# Mutations at a nanobody interface with a RidA family protein

The starting design is a nanobody that sits on a largely helical, acidic face of its target, a RidA family protein.

Target: MKKSIVPEEFRHYFSDWHFSPVIEADGTVYLSGVTAARKDKPISKHPEEQFHDAFYKLGVYLKAAGLDYENIVEMTTFHIDLKKHIDVFSKVKDEYVKAPYPAWSAIGVAEFIPENALVEMRIVAKR

Starting nanobody: QVQLQESGGGLVQPGGSLRLSCAASGTIVSKRYMGWYRQAPGKERELVASISSKGDTSYAESVEGRFTISRDNVKNTLYLQMNSLKPEDTAMYYCRDFITNSWGQGTQVTVSS

Co-folded model of the target and the binder:
Amino acid sequence: MKKSIVPEEFRHYFSDWHFSPVIEADGTVYLSGVTAARKDKPISKHPEEQFHDAFYKLGVYLKAAGLDYENIVEMTTFHIDLKKHIDVFSKVKDEYVKAPYPAWSAIGVAEFIPENALVEMRIVAKR
Amino acid sequence: QVQLQESGGGLVQPGGSLRLSCAASGTIVSKRYMGWYRQAPGKERELVASISSKGDTSYAESVEGRFTISRDNVKNTLYLQMNSLKPEDTAMYYCRDFITNSWGQGTQVTVSS
Repeated sequence: MKKSIVPEEFRHYFSDWHFSPVIEADGTVYLSGVTAARKDKPISKHPEEQFHDAFYKLGVYLKAAGLDYENIVEMTTFHIDLKKHIDVFSKVKDEYVKAPYPAWSAIGVAEFIPENALVEMRIVAKR
Repeated sequence: QVQLQESGGGLVQPGGSLRLSCAASGTIVSKRYMGWYRQAPGKERELVASISSKGDTSYAESVEGRFTISRDNVKNTLYLQMNSLKPEDTAMYYCRDFITNSWGQGTQVTVSS
């Protein structure tokens, strides 16, 4: 029933951390949390740059499923220092996510596993 | 495919000015979120200026008031005007198209007394 989709660049998530970047079931596509983390590259401490890097990675996940940003139906975004960064995050988000907009919740959190991460995005997309 | 090529770097005295250019093909600079980065030897690359698709600009604190990012839609070129240059501005400068994560090869700026 479910199909695991693993972009080659992120094979280590599947092989070492035992989760799938992307899972499809019945035409619905679920993404594991997307931060700006890449293999062997530190996450940028500059919020604007980091948010672009995170959205680029989101695009890689979607493309691996044959989808694009317009297929996103729900976004939950988790933020360190939410109120400080939300204006920059929203500005960057608007470059990738266009109308009609997905459902969106933005929530402040205390920390993430990847060092320097300021955002993690949980995405649900639909064919 | 997006291709970016920087030019305009060189040797300049402290307090001097340079204008960097980033010629683009495969993208329309006026409609893209673009940025200038720099990397000094032994240092991490840093974002120094950006311009959004809507024309909103942002600058690193270390260069604000001295550097100006702009673009020329007819020439499809991104610019960085650098004034009041300091030795700490010495670096290889790169342009980036954020959406495609495309980078140029860089142009060297050296500020030396």

All structures and binding effects here come from computation rather than experiment. Numbering is sequential along each chain and follows no antibody scheme.

In CDR1, Tyr33 lies against target Glu48, His52, Lys91 and Glu95. CDR2 hydrogen-bonds to both of those glutamates, while framework Tyr37 and Arg45 engage target Glu49. CDR3 pairs its Arg96 with target Glu49 and Asp53 and covers target His52, Tyr56 and Tyr96.

## 1. Y33W + S53N + T100I

Binder Tyr33 hydrogen-bonds to target Glu48 and Lys91, Ser53 bonds to target Glu95, and Thr100 grazes target Tyr56. The mutant is predicted to diminish binding greatly and is discarded. No reliable pose emerges, and the three effects cannot be separated.

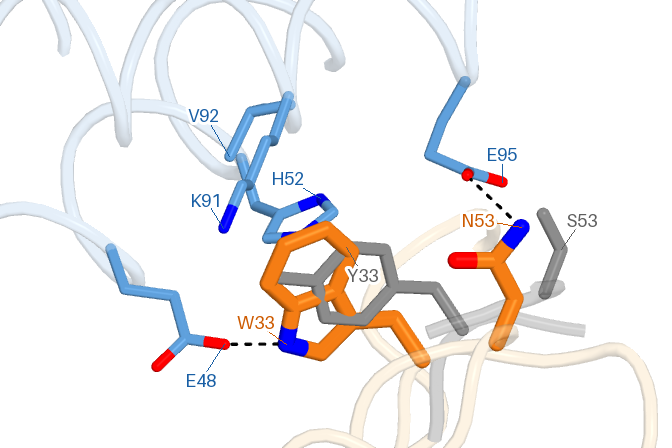
Y33W and S53N (old side chains gray, new orange) with target Glu48, His52, Lys91 and Glu95 (blue). These views use one predicted model apiece and draw its polar contacts as dashes; the text goes by what most predictions agree on, which may be fewer bonds.

## 2. S52P + R96W

Binder Ser52 lightly touches target Glu95, and Arg96 forms salt bridges with target Glu49 and Asp53. Predicted affinity decreases sharply, so the starting design stays. The mutant cannot be placed with confidence. Tryptophan removes a complementary charge, and proline may distort CDR2.

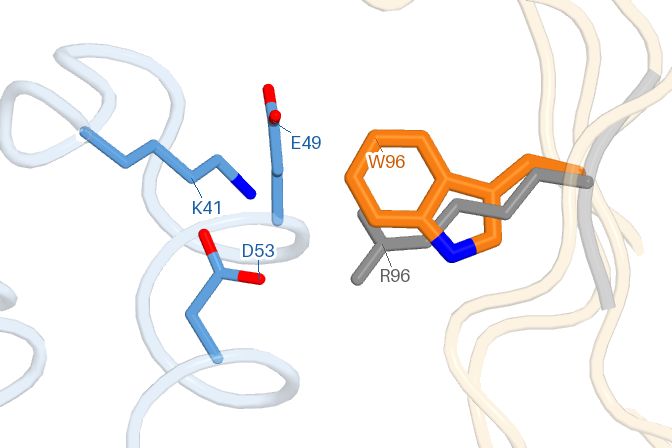
R96W with target Lys41, Glu49 and Asp53.

## 3. I28T + I99R

Binder Ile28 has no lasting target contact, while Ile99 rests on target Glu95 and Tyr96. The pair is predicted to be beneficial and becomes the running best. Arg99 lies against target Tyr69 and Tyr96, although binder Tyr33 loses its bond to target Lys91. A long, positive side chain plausibly suits aromatic rings on an acidic surface, but I28T may also contribute.

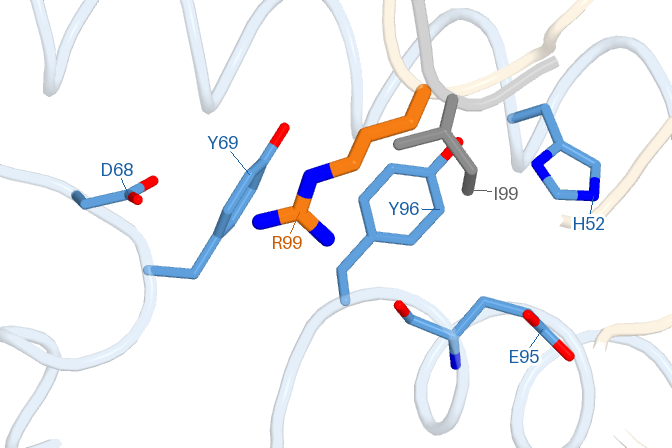
I99R with target Tyr69, Glu95 and Tyr96.

## 4. S52V + R96K

Binder Ser52 grazes target Glu95, and Arg96 bridges target Glu49 and Asp53. These mutations are predicted to be strongly deleterious and are dropped. No dependable pose is found. Lysine keeps the charge but lacks arginine's broad hydrogen-bonding head, which may matter, as may valine's branching.

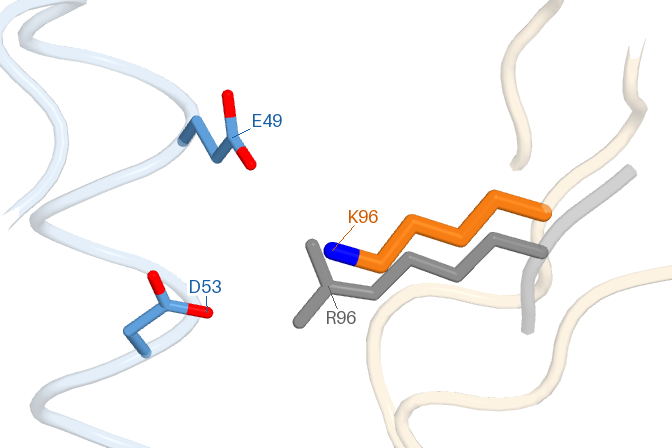
R96K with target Glu49 and Asp53.

## 5. S30K + S52D

Binder Ser30 makes no steady contact, and Ser52 only brushes target Glu95. Predicted affinity decreases, leaving the running best unchanged. Asp52 gains a salt bridge to target Lys91, but repulsion from the surrounding acidic surface may outweigh it.

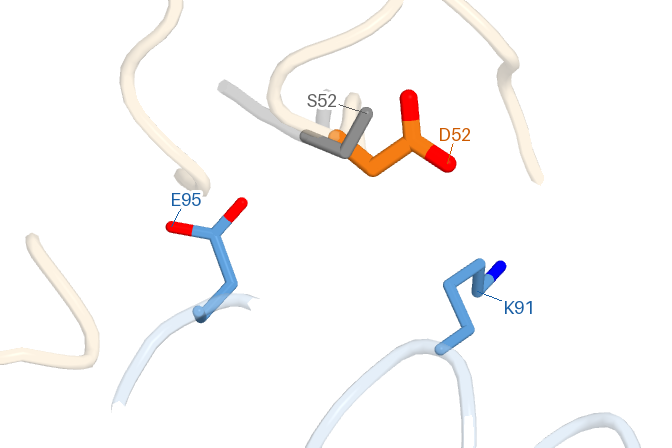
S52D with target Lys91 and Glu95.

## 6. F98T + N101D

Binder Phe98 leans on target His52, and Asn101 on target Tyr56. The combination is predicted to boost binding and is carried forward. Thr98 hydrogen-bonds to target His52 and Tyr96, while Asp101 keeps its packing and adds a salt bridge to target Arg38. These gains probably outweigh a lost bond between binder Tyr37 and target Glu49.

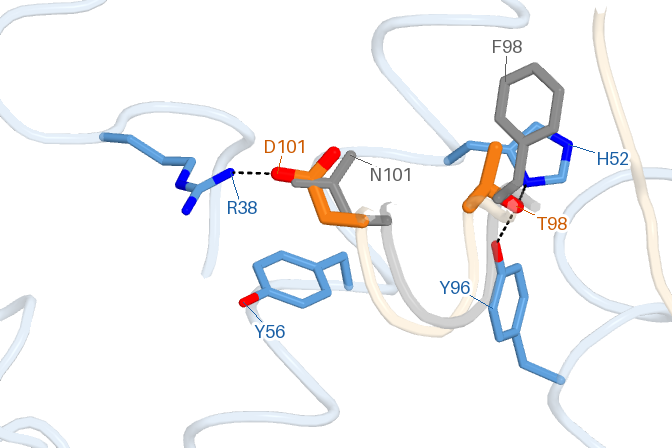
F98T and N101D with target Arg38, His52, Tyr56 and Tyr96.

## 7. Y33N + S53H

Binder Tyr33 contacts target Glu48, His52 and Glu95, and Ser53 bonds to that last glutamate through backbone and side chain. Predicted affinity decreases greatly, and neither mutation is kept. With no trustworthy pose, lost ring packing and crowding by histidine are only possibilities.

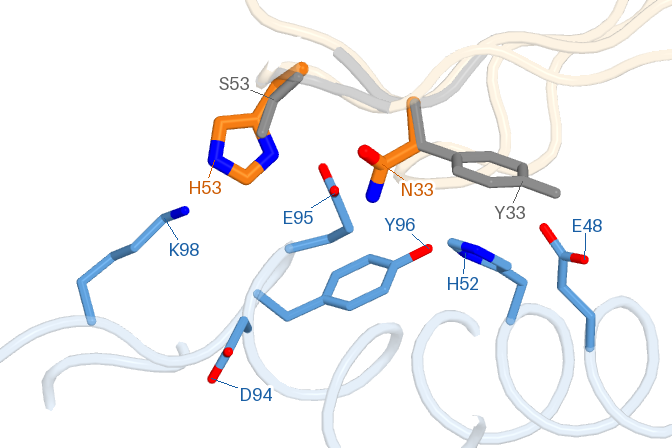
Y33N and S53H overlaid on the earlier pose, with target Glu48, His52 and Glu95.

## 8. S52N + T98F

Binder Ser52 skims target Glu95, while Thr98, here reverted to phenylalanine, hydrogen-bonds to target His52 and Tyr96. Predicted affinity increases, making this the running best. Phe98 rests against target Glu49 and His52, and Asn52 lightly touches target Glu48, Lys91 and Glu95. Binder Tyr37 regains its bond to target Glu49, but binder Tyr33 and Ser50 lose theirs to target Glu48. This mixed exchange does not clearly explain the gain.

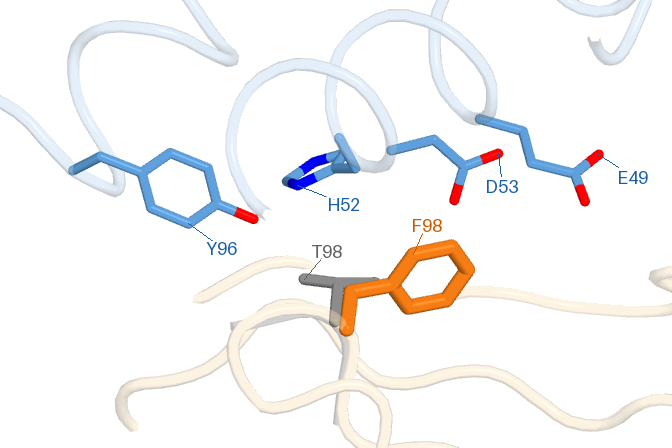
T98F with target Glu49, His52 and Tyr96.

## 9. S50I + T100S

Binder Ser50 now lacks a steady contact, and Thr100 brushes target Tyr56. The mutant is predicted to be strongly deleterious and is set aside. Ile50 presses against target Glu48, while Ser100 behaves much as threonine did. A nonpolar group beside a carboxylate may be costly, though the contacts alone do not explain so large a drop.

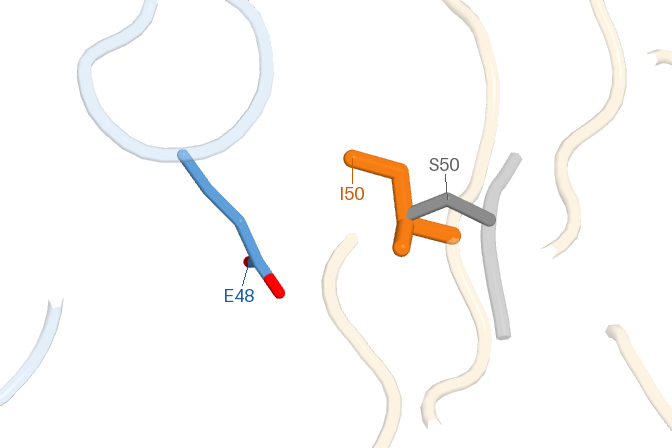
S50I with target Glu48.

## 10. Y33F + F98M + D101L

Binder Tyr33 and Phe98 both touch target His52, along with target Glu48 and Glu49 respectively, and Asp101 pairs with target Arg38. Together the mutations are predicted to diminish binding severely, so the running best stands. The pose is uncertain, but leucine cannot form a salt bridge, which is one plausible cost.

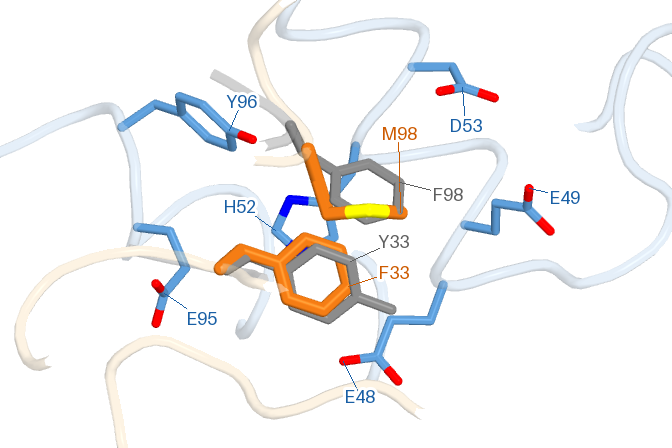
Y33F and F98M overlaid on the earlier pose, with target Glu48, Glu49 and His52.

## 11. S53G + F98R

Binder Ser53 hydrogen-bonds to target Glu95, and Phe98 covers target Glu49 and His52. The change is predicted to be deleterious and is not retained. Gly53 keeps only the backbone bond. Arg98 forms salt bridges with target Glu49 and Asp53, but binder Asp101 loses its bridge to target Arg38, so the new pairings may not repay the losses.

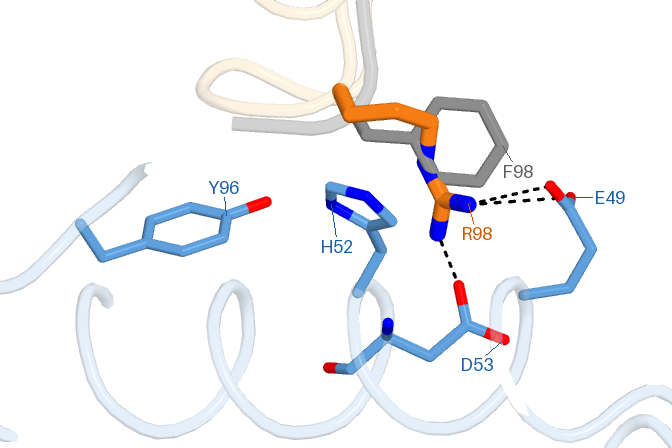
F98R with target Glu49, His52 and Asp53.

## 12. R32S + Y33G + S50T

Binder Arg32 grazes target Glu95, Tyr33 lies on target Glu48 and His52, and Ser50 has no stable partner. The trio is predicted to boost binding and becomes the running best. Thr50 packs against and hydrogen-bonds to target Glu48. Binder Asn52 settles onto target Glu95, Lys54 pairs with target Asp94, and Leu47 shifts from target Glu49 to His46. Removing the bulky ring may let CDR2 sit closer, although no mutant isolates this effect.

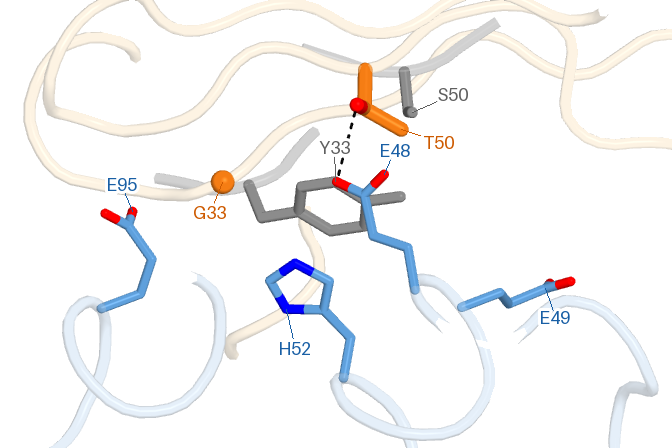
Y33G and S50T with target Glu48, His52 and Glu95.

## 13. T50H + R99W + D101E

Binder Thr50 bonds to target Glu48, Arg99 to the backbone of target Glu95, and Asp101 pairs with target Arg38. Predicted affinity decreases steeply, and the mutant is discarded. No convincing pose results, perhaps because larger side chains disturb these polar contacts.

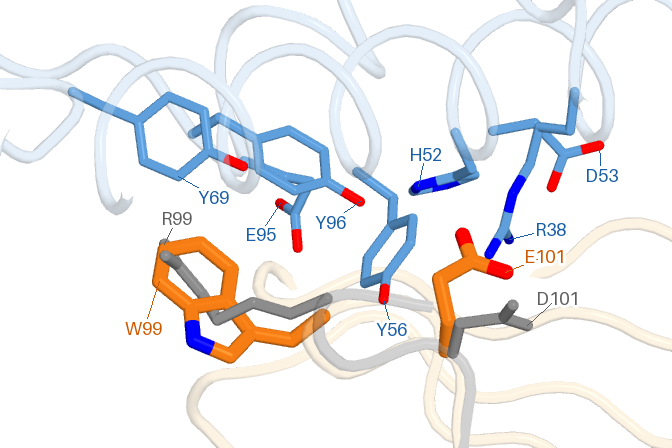
R99W and D101E overlaid on the earlier pose, with target Arg38, Tyr56, Glu95 and Tyr96.

## 14. K54R + R96K

Binder Lys54 pairs with target Asp94, and Arg96 with target Glu49 and Asp53. The swaps are predicted to diminish binding and are not kept. Arg54 preserves its salt bridge, but Lys96 reaches only target Asp53, which also ends up near the like charge of binder Asp101. Losing the bridge to target Glu49 is a likely cost.

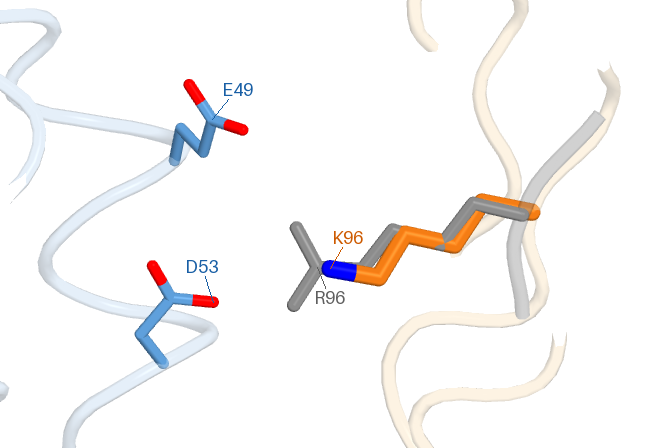
R96K with target Glu49 and Asp53.

## 15. N52S + S58Y

Binder Asn52 rests on target Glu95, and Ser58 hydrogen-bonds to target Glu48. This pair is predicted to be highly deleterious and is dropped. Ser52 retains only a faint contact, and Tyr58 bonds to target His46 instead. A looser hold on both glutamates may be responsible.

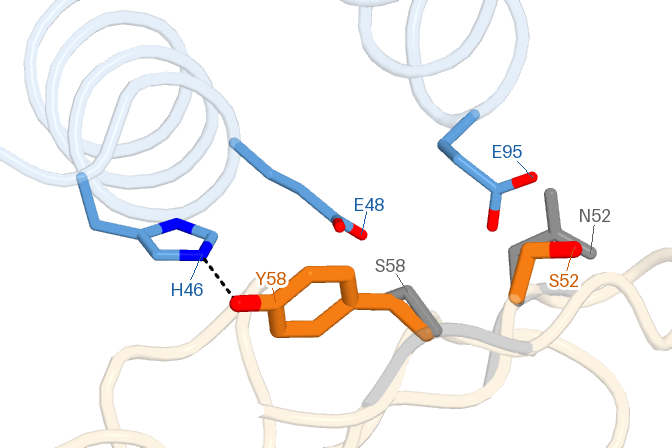
S58Y and N52S with target His46, Glu48 and Glu95.

## 16. N52S + S53D + F98Y

Binder Asn52 and Ser53 both engage target Glu95, and Phe98 touches target His52. Predicted affinity decreases greatly, so the running best is unchanged. Ser52 and Tyr98 preserve the packing. Binder Asp53 pairs with target Lys98 but replaces serine's hydrogen bonds with a negative charge beside target Glu95, probably the main penalty.

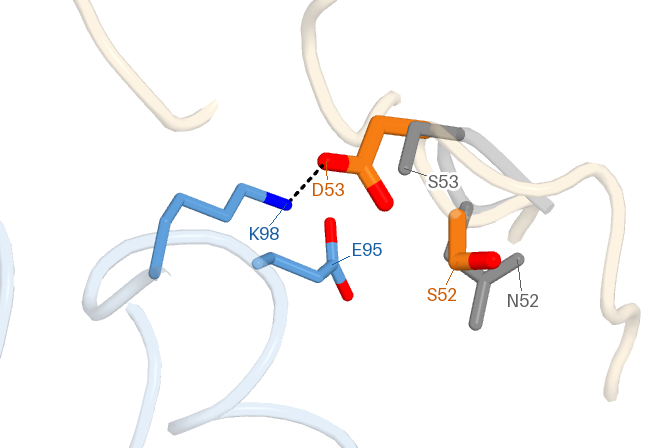
S53D and N52S with target Glu95 and Lys98.

## 17. F98S + R99Y

Binder Phe98 lies against target His52, while Arg99 contacts target Tyr96 and the backbone of target Glu95. The mutant is predicted to diminish binding sharply and is rejected. Its pose is unresolved, though lost packing and lost positive charge could both contribute.

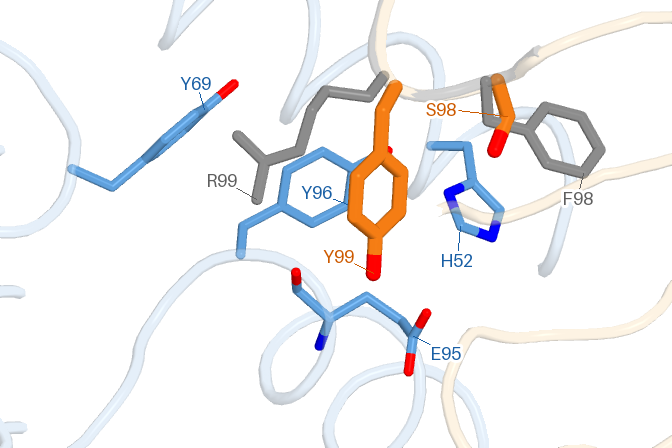
R99Y and F98S overlaid on the earlier pose, with target His52, Glu95 and Tyr96.

## The resulting design

Mutant 12 is the best overall, carrying I28T + R32S + Y33G + S50T + S52N + I99R + N101D. Its predicted binding is far better than that of the starting design, and its interface is modelled with confidence.

Final nanobody: QVQLQESGGGLVQPGGSLRLSCAASGTTVSKSGMGWYRQAPGKERELVATINSKGDTSYAESVEGRFTISRDNVKNTLYLQMNSLKPEDTAMYYCRDFRTDSWGQGTQVTVSS

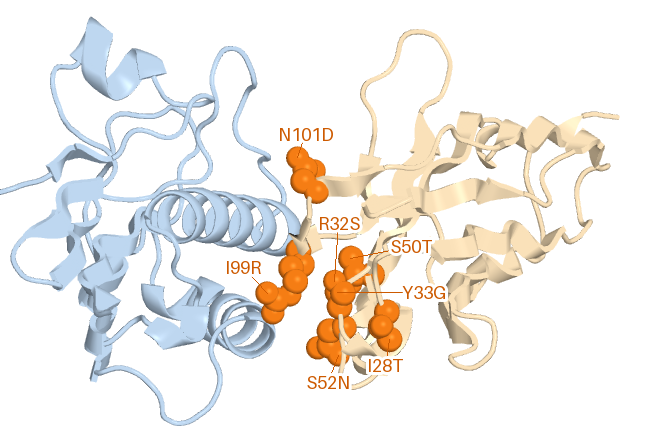
The final complex, with the target pale blue, the binder pale orange and side chains that differ from the start as orange spheres.

## What the target favors

The predictions favor hydrogen-bond donors and well-placed positive charges against this acidic face, though every mutant combines changes and single-position preferences remain inferences.

In CDR2, they favor compact polar residues: Thr50 and Ser58 for target Glu48, and Asn52 and Ser53 for target Glu95. Binder Lys54 adds a salt bridge to target Asp94, and glycine at binder position 33 may make room for this arrangement. In the framework, Tyr37 bonds to target Glu49 and Leu47 rests on target His46.

In CDR3, they favor Arg96 spanning target Glu49 and Asp53, aromatic Phe98 on target His52 (threonine also serves in one improved mutant), Arg99 along target Tyr96, and Asp101 facing target Arg38.

They disfavor acidic residues at binder positions 52 and 53, bulky ones at 50 and 58, aromatics at 99, and replacing Arg96, even with lysine. A new salt bridge is not enough by itself: predicted binding falls here when one comes at the expense of existing bonds or adds negative charge near the target's glutamates.